The target is the ATP-dependent Clp protease adaptor ClpS from a Dehalococcoidia bacterium.

Target sequence: MIAPPPRATEPALPETDLDEEALLALIPPYRVILHNDEHNTMDHVVESLVRCVPSLTVEAAAAIMFEAHNEGKATVIECPKEAAEHYRGALESCGLTATIEPA

Starting nanobody, numbered sequentially along the chain: DVQLVESGGGLVHPGGSLRLSCAASGRTSSTYTMGWFRQAPGKDREFVAAIRLKLGIPYYADSVQGRFTISRDNDKNSVYLQMNSLKPEDTAVYYCAASESGYYAEEESDFDYWGRGTQVTVSS

Predicted complex (target, then binder):
Amino acid sequence: MIAPPPRATEPALPETDLDEEALLALIPPYRVILHNDEHNTMDHVVESLVRCVPSLTVEAAAAIMFEAHNEGKATVIECPKEAAEHYRGALESCGLTATIEPA
Amino acid sequence: DVQLVESGGGLVHPGGSLRLSCAASGRTSSTYTMGWFRQAPGKDREFVAAIRLKLGIPYYADSVQGRFTISRDNDKNSVYLQMNSLKPEDTAVYYCAASESGYYAEEESDFDYWGRGTQVTVSS
Repeated sequence: MIAPPPRATEPALPETDLDEEALLALIPPYRVILHNDEHNTMDHVVESLVRCVPSLTVEAAAAIMFEAHNEGKATVIECPKEAAEHYRGALESCGLTATIEPA
Repeated sequence: DVQLVESGGGLVHPGGSLRLSCAASGRTSSTYTMGWFRQAPGKDREFVAAIRLKLGIPYYADSVQGRFTISRDNDKNSVYLQMNSLKPEDTAVYYCAASESGYYAEEESDFDYWGRGTQVTVSS
């Protein structure tokens, strides 16, 4: 298994349209950022990430948790703004500290 | 109380492999992390690897990342350390340790129970 899960997946190859790859580049991605905290156990953080961001495997969620621990913050996922706001809200509902920013 | 018993140590040539085992017994229901430390002659005991028992999440010291793999068997209350590509610098007494903390555990003071140690020697 490759360590991280796929980033927010878009249809890889669109149909016969013009330059769909260029059109998709016009949708600005956002980063969902998990910040380190000292109030949650390691298991809670990993379980919350997987529940709130179902595309994550346990292994990817653990890597995100360790990065946040070691570096102060970690990127959870890159996705369009509306999805990023949804993920941030879900993570905060689990008691985690999350923000979003333009990628 | 939790009792920890290590096994699998020995003498191996550089580049070789060994597999350490640690069996836990006693009141293991509150143990959230098991791991390994090592102490080379004349040095402080240092963290090697640990694993969160519930989800099986492993983590490693930088010096062994990619060469060592920790795993668990919750049915046997055991953890294992597969040590590959061994170097003379890996020579040490290896201690199994267990922690009742739900938080990140890497310092000696984070671990509540300790085994007696097993010798690993990597030498020509």

All structures here are computed, and every gain, loss or tie in binding is a prediction rather than a measurement.

What does Y104H do to the starting nanobody, whose CDR3 residue Y104 rests against the target's M42, F66 and H69? The design is inferior by the score. No reliable pose emerges, so its contacts are unknown, but a smaller, more polar ring may cover this largely hydrophobic patch poorly.

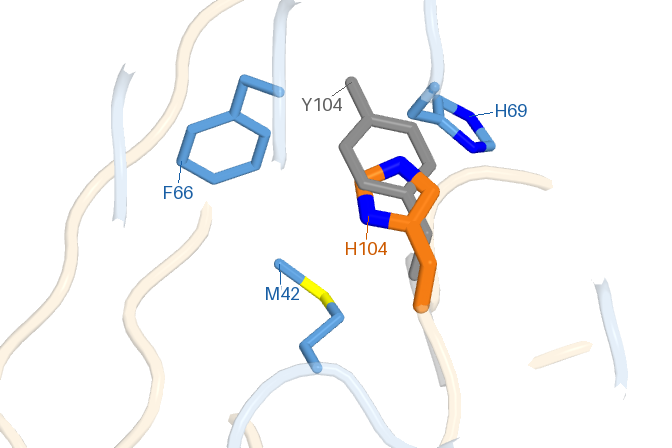
Y104H beside the target's M42, F66 and H69, with the old side chain gray, the new one orange and target residues blue. In every panel, a dashed line is a polar contact in that particular model; a bond that most other predictions lack is treated as absent in the text.

The nanobody's G102, in CDR3, makes a backbone hydrogen bond with the target's M42. What follows from G102E? The predicted effect is positive, and this design becomes the baseline. E102 lies against the target's T41, probably adding a contact that glycine has no side chain to make.

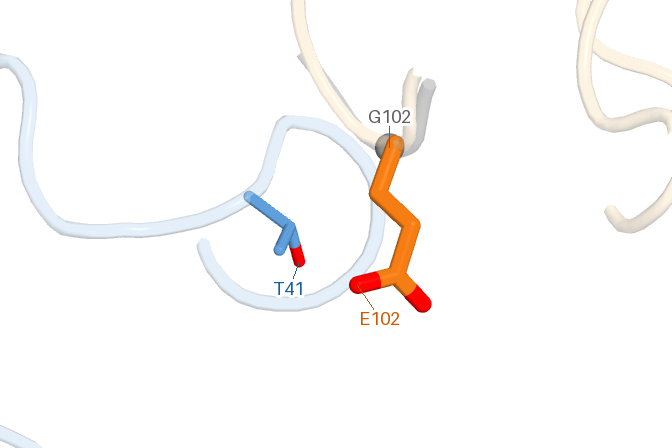
G102E with the target's T41.

How does I57A fare, given that this CDR2 isoleucine touches the target's V46, A62 and F66? The modelled interface deteriorates. Alanine retains only V46, and although the nanobody's P58 now reaches the target's E59, that apparently does not repay the lost hydrophobic contact in this setting.

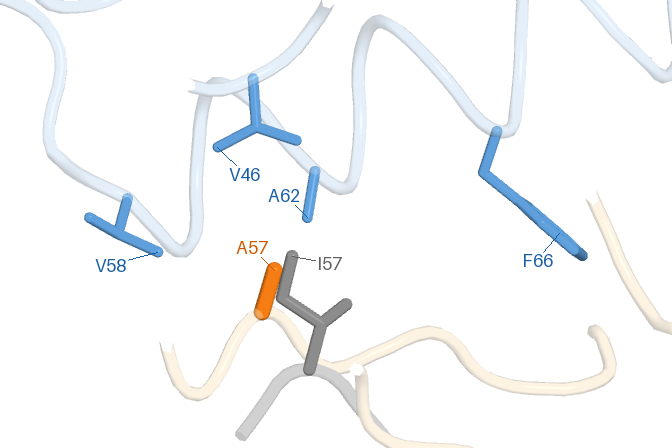
I57A among the target's V46, V58, A62 and F66.

In CDR2, R52 leans on the target's M42 and forms a salt bridge with D43. What is the effect of R52L? It is predicted to be negative. Leucine keeps M42, and the nanobody's I57 picks up the target's V58, but the salt bridge is gone, a likely cost with the rest of the loop unchanged.

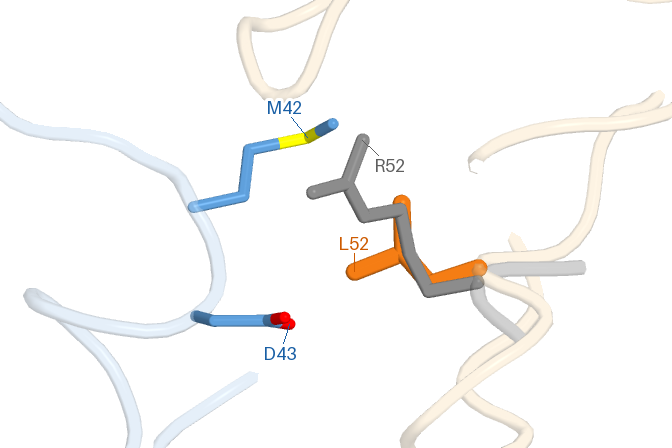
R52L with the target's M42 and D43.

What about L55R, at a CDR2 leucine lying across the target's D43, V46 and E47? This design is far inferior by the score, and the model cannot place it with confidence. Despite the two nearby acids, the site may need a compact nonpolar group against V46 more than a positive charge.

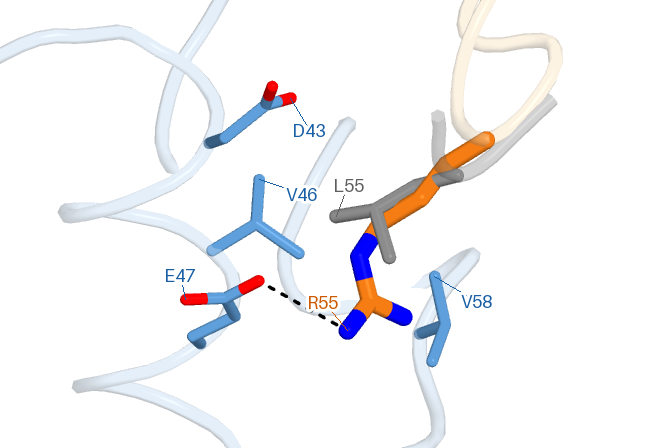
L55R near the target's D43, V46, E47 and V58.

Next door, the nanobody's K54 forms a salt bridge with the target's E47. Does K54R change anything? The predicted effect is neutral, and the baseline keeps lysine. Arginine bridges to both D43 and E47, but an extra ion pair may be worth little where water competes for the charges.

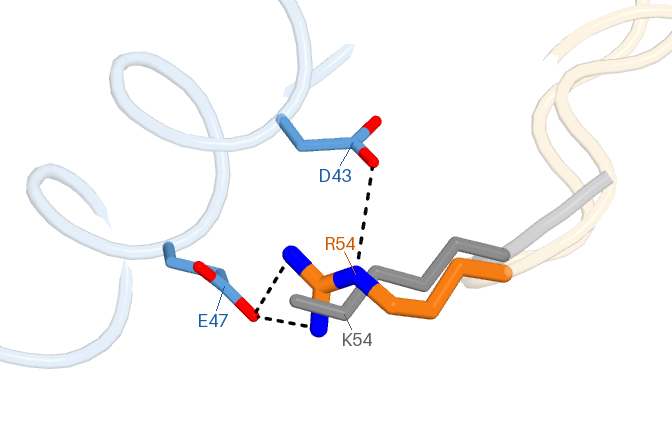
K54R with the target's D43 and E47.

Suppose R52L is paired with Y104K, altering the arginine on the target's M42 and D43 and the tyrosine on M42, F66 and H69. The modelled interface deteriorates. L52 again keeps M42 without the salt bridge, the nanobody's I57 gains the target's V58, and K104 reaches the same three residues as tyrosine. Since R52L is unfavorable alone, the lysine's share is unclear.

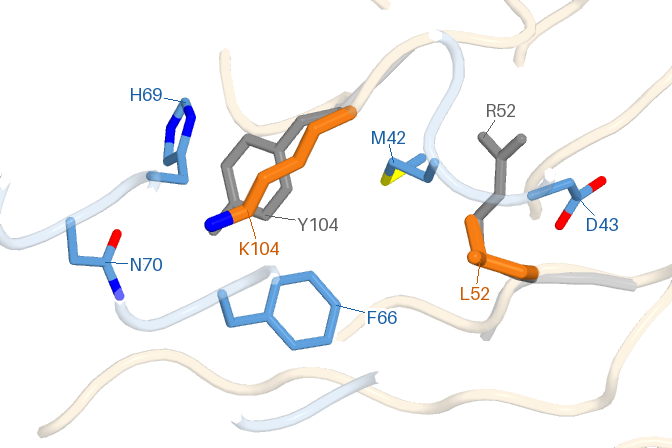
Y104K and R52L with the target's M42, D43, F66, H69 and N70.

What happens when R52L and I57A come together, replacing the CDR2 residues that touch the target's M42 and D43, and its V46, A62 and F66? The design is far superior by the score and becomes the baseline, although each replacement is unfavorable alone.

L52 holds M42, A57 holds V46, and the nanobody shifts position. Its F47 and E106 gain the target's F66 and its P58 gains E59, while L55 leaves D43 and Y104 leaves F66. Shrinking both side chains plausibly permits a fit that neither replacement allows separately.

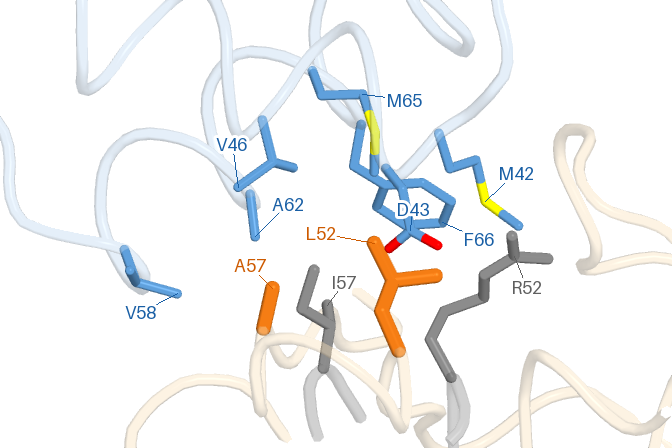
I57A and R52L with the target's M42, D43, V46, V58, A62, M65 and F66.

Does T31I matter, at a CDR1 position with no lasting target contact? The modelled interface is essentially unchanged, and the baseline stands. Isoleucine finds no steady partner either, so its hydrophobic surface presumably goes unused.

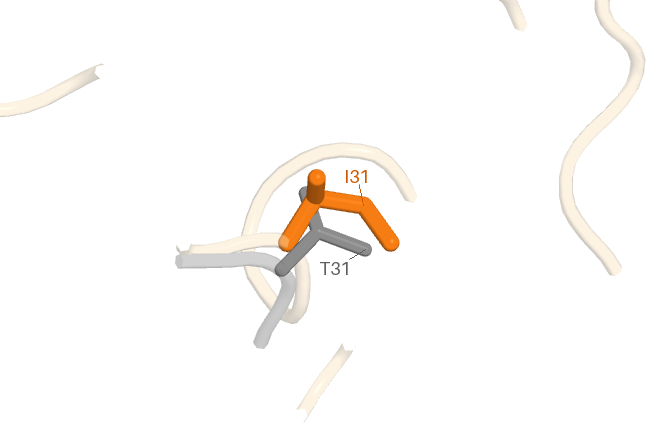
T31I, with no target residue near enough to draw.

In the current baseline, the nanobody's E102 touches the target's T41 and makes a backbone hydrogen bond with M42. How does E102N compare? The predicted effect is strongly negative. Asparagine keeps both interactions and even adds packing and a hydrogen bond with the target's D43, so the contacts do not explain the drop.

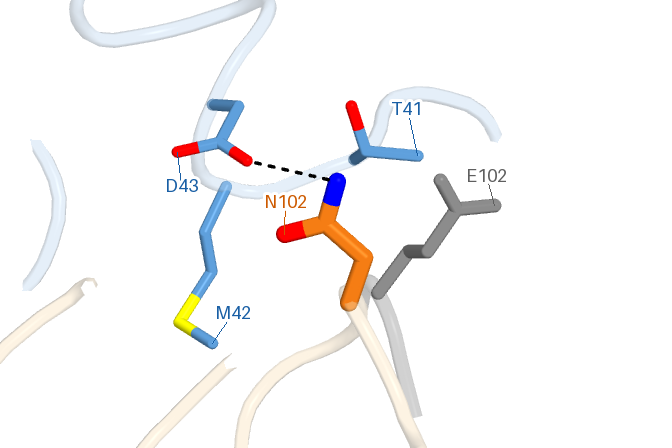
E102N with the target's T41, M42 and D43.

What comes of Y32S, where the CDR1 tyrosine only grazes the target's D43? The design is about level by the score and is not adopted. Serine makes no steady contact, while the nanobody's L55 regains D43. The ring seems to contribute little.

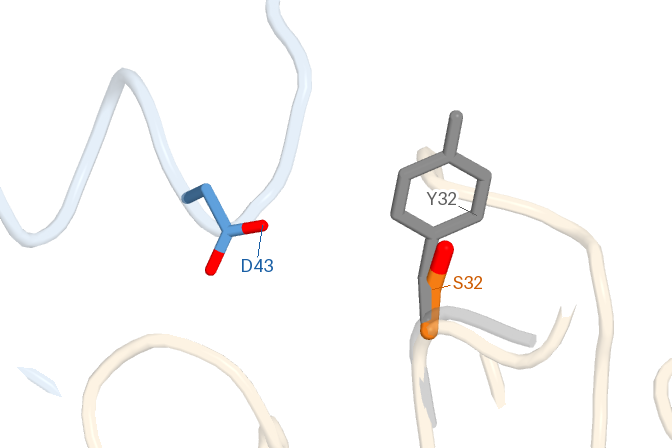
Y32S with the target's D43.

The nanobody's P58, in CDR2, sits against the target's E59. What does P58A do? The modelled interface deteriorates. The pose moves, leaving alanine just brushing the target's F66. The nanobody's L52 and A57 gain F66 as F47 loses it, K54 switches its salt bridge from E47 to D43, and L55 loses E47. Proline's rigidity may help hold the loop in register.

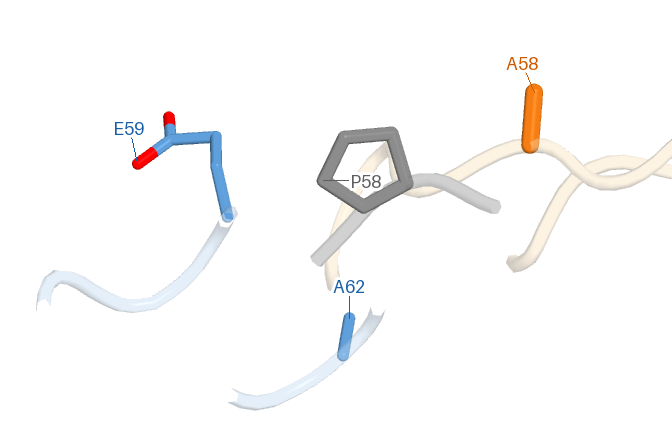
P58A with the target's E59 and A62.

How do K54R and Y103S fare together, when the lysine touches the target's D43 and bridges to E47, and the CDR3 tyrosine covers N40 and T41? The prediction scarcely moves, so the baseline stays. R54 bridges to both acids, L55 regains D43, and S103 only skims the target's M42. The ring at 103 may be dispensable, though the other changes could mask its loss.

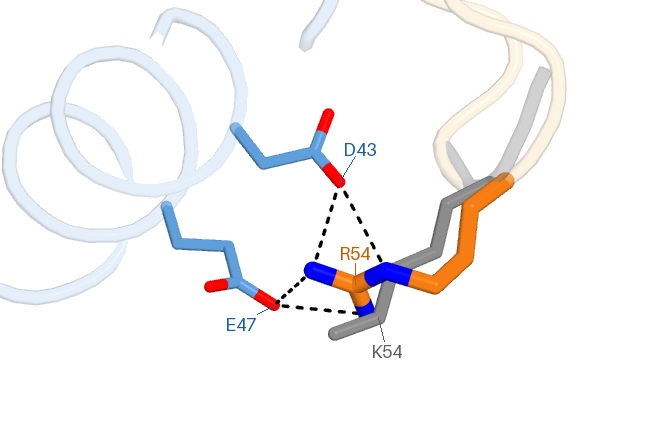
K54R with the target's D43 and E47.

What if L55A, at the leucine on the target's V46 and E47, accompanies E102Y, at the glutamate on T41 and the M42 backbone? The design is far inferior by the score and has no dependable pose. Lost packing at 55, a bulky ring at 102, or both could be responsible.

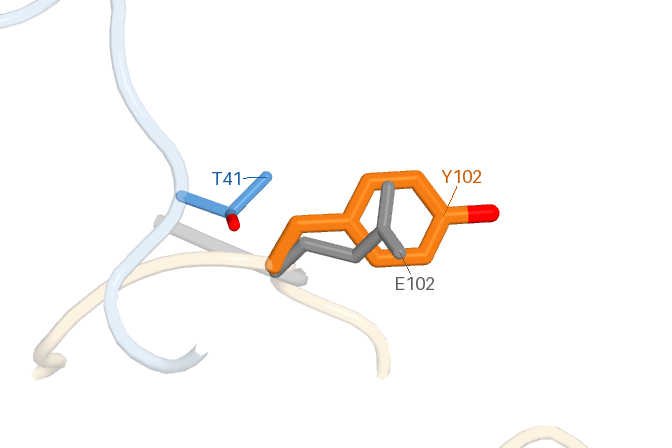
E102Y laid onto the earlier design's pose, with the target's T41.

In CDR3, A105 only just reaches the target's M42. What is the result of A105V? The modelled interface improves, and the replacement joins the baseline. Valine's extra methyl groups settle against M42, probably filling spare room. The nanobody's L55 gains the target's D43, Y59 gains A62 and Y104 regains F66, while F47 lets go of F66.

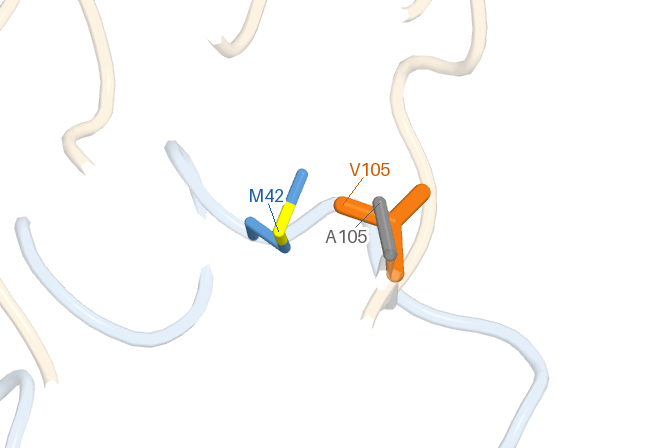
A105V with the target's M42.

The nanobody's L52 touches the target's M42, and its CDR3 residue E106 rests on F66 and hydrogen-bonds to N70. What do L52I and E106V do together? The predicted effect is strongly negative. Both keep their packing partners and the nanobody's F47 regains F66, but the N70 bond disappears, A57 loses V46, and Y59 loses A62 and M65. The missing bond or isoleucine's different branching could be the cause, as neither replacement is tested alone.

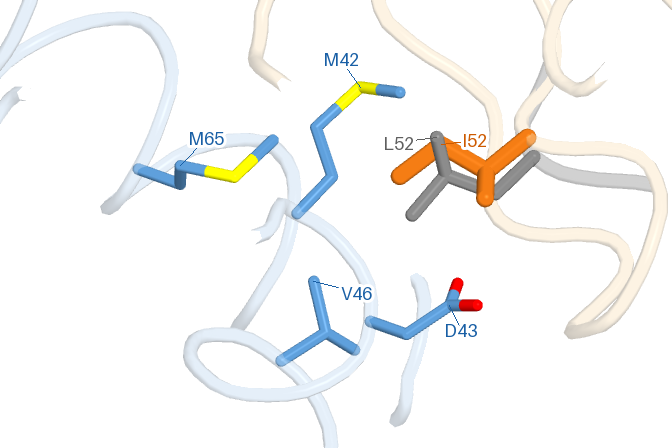
L52I with the target's M42, D43, V46 and M65.

How does Y59W turn out, at the CDR2 tyrosine lying along the target's A62, M65 and F66? The modelled interface deteriorates sharply. Tryptophan touches M42 and F66 instead. The nanobody's Y104 gains a hydrogen bond to N70 but loses M65, and V105 loses M42, suggesting that the larger ring crowds its CDR3 neighbors.

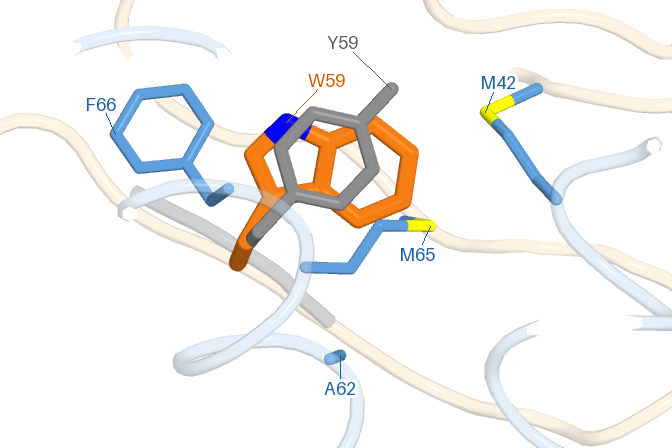
Y59W with the target's M42, A62, M65 and F66.

The best design overall carries R52L, I57A, G102E and A105V. It is far superior to the start by the score, and its interface is predicted with confidence.

Final sequence: DVQLVESGGGLVHPGGSLRLSCAASGRTSSTYTMGWFRQAPGKDREFVAAILLKLGAPYYADSVQGRFTISRDNDKNSVYLQMNSLKPEDTAVYYCAASESEYYVEEESDFDYWGRGTQVTVSS

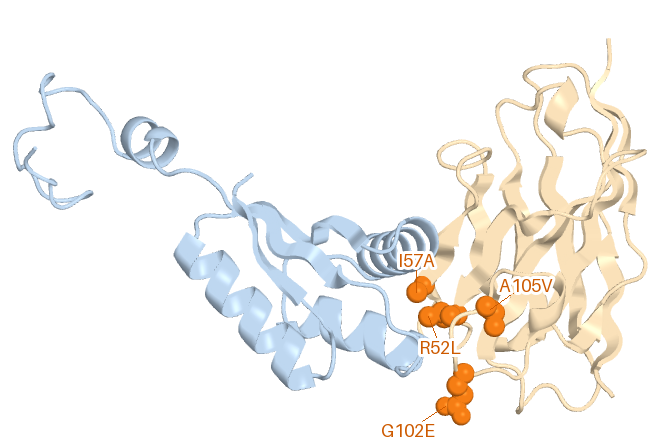
The final complex, with the target pale blue, the nanobody pale orange and the side chains that differ from the start as orange spheres.

Against this target, the predictions favor closely fitted hydrophobic cover of the helical face bearing M42, V46, A62, M65 and F66. On the nanobody, that means L52 and V105 against M42, L55 against V46, and tyrosines at 59 and 104 around M65 and F66. Leucine at 52 and alanine at 57 are favored only as a pair, with proline kept at 58.

Around this core, the predictions favor glutamate at nanobody position 102, beside the target's T41, and are consistent with keeping E106 for its bond to N70. Lysine or arginine serves at 54, opposite the target's E47, while nanobody positions 31, 32 and perhaps 103 appear tolerant. The predictions argue against arginine at 55, tryptophan at 59, asparagine at 102 and histidine at 104, and against assuming that an extra salt bridge or hydrogen bond makes a better design.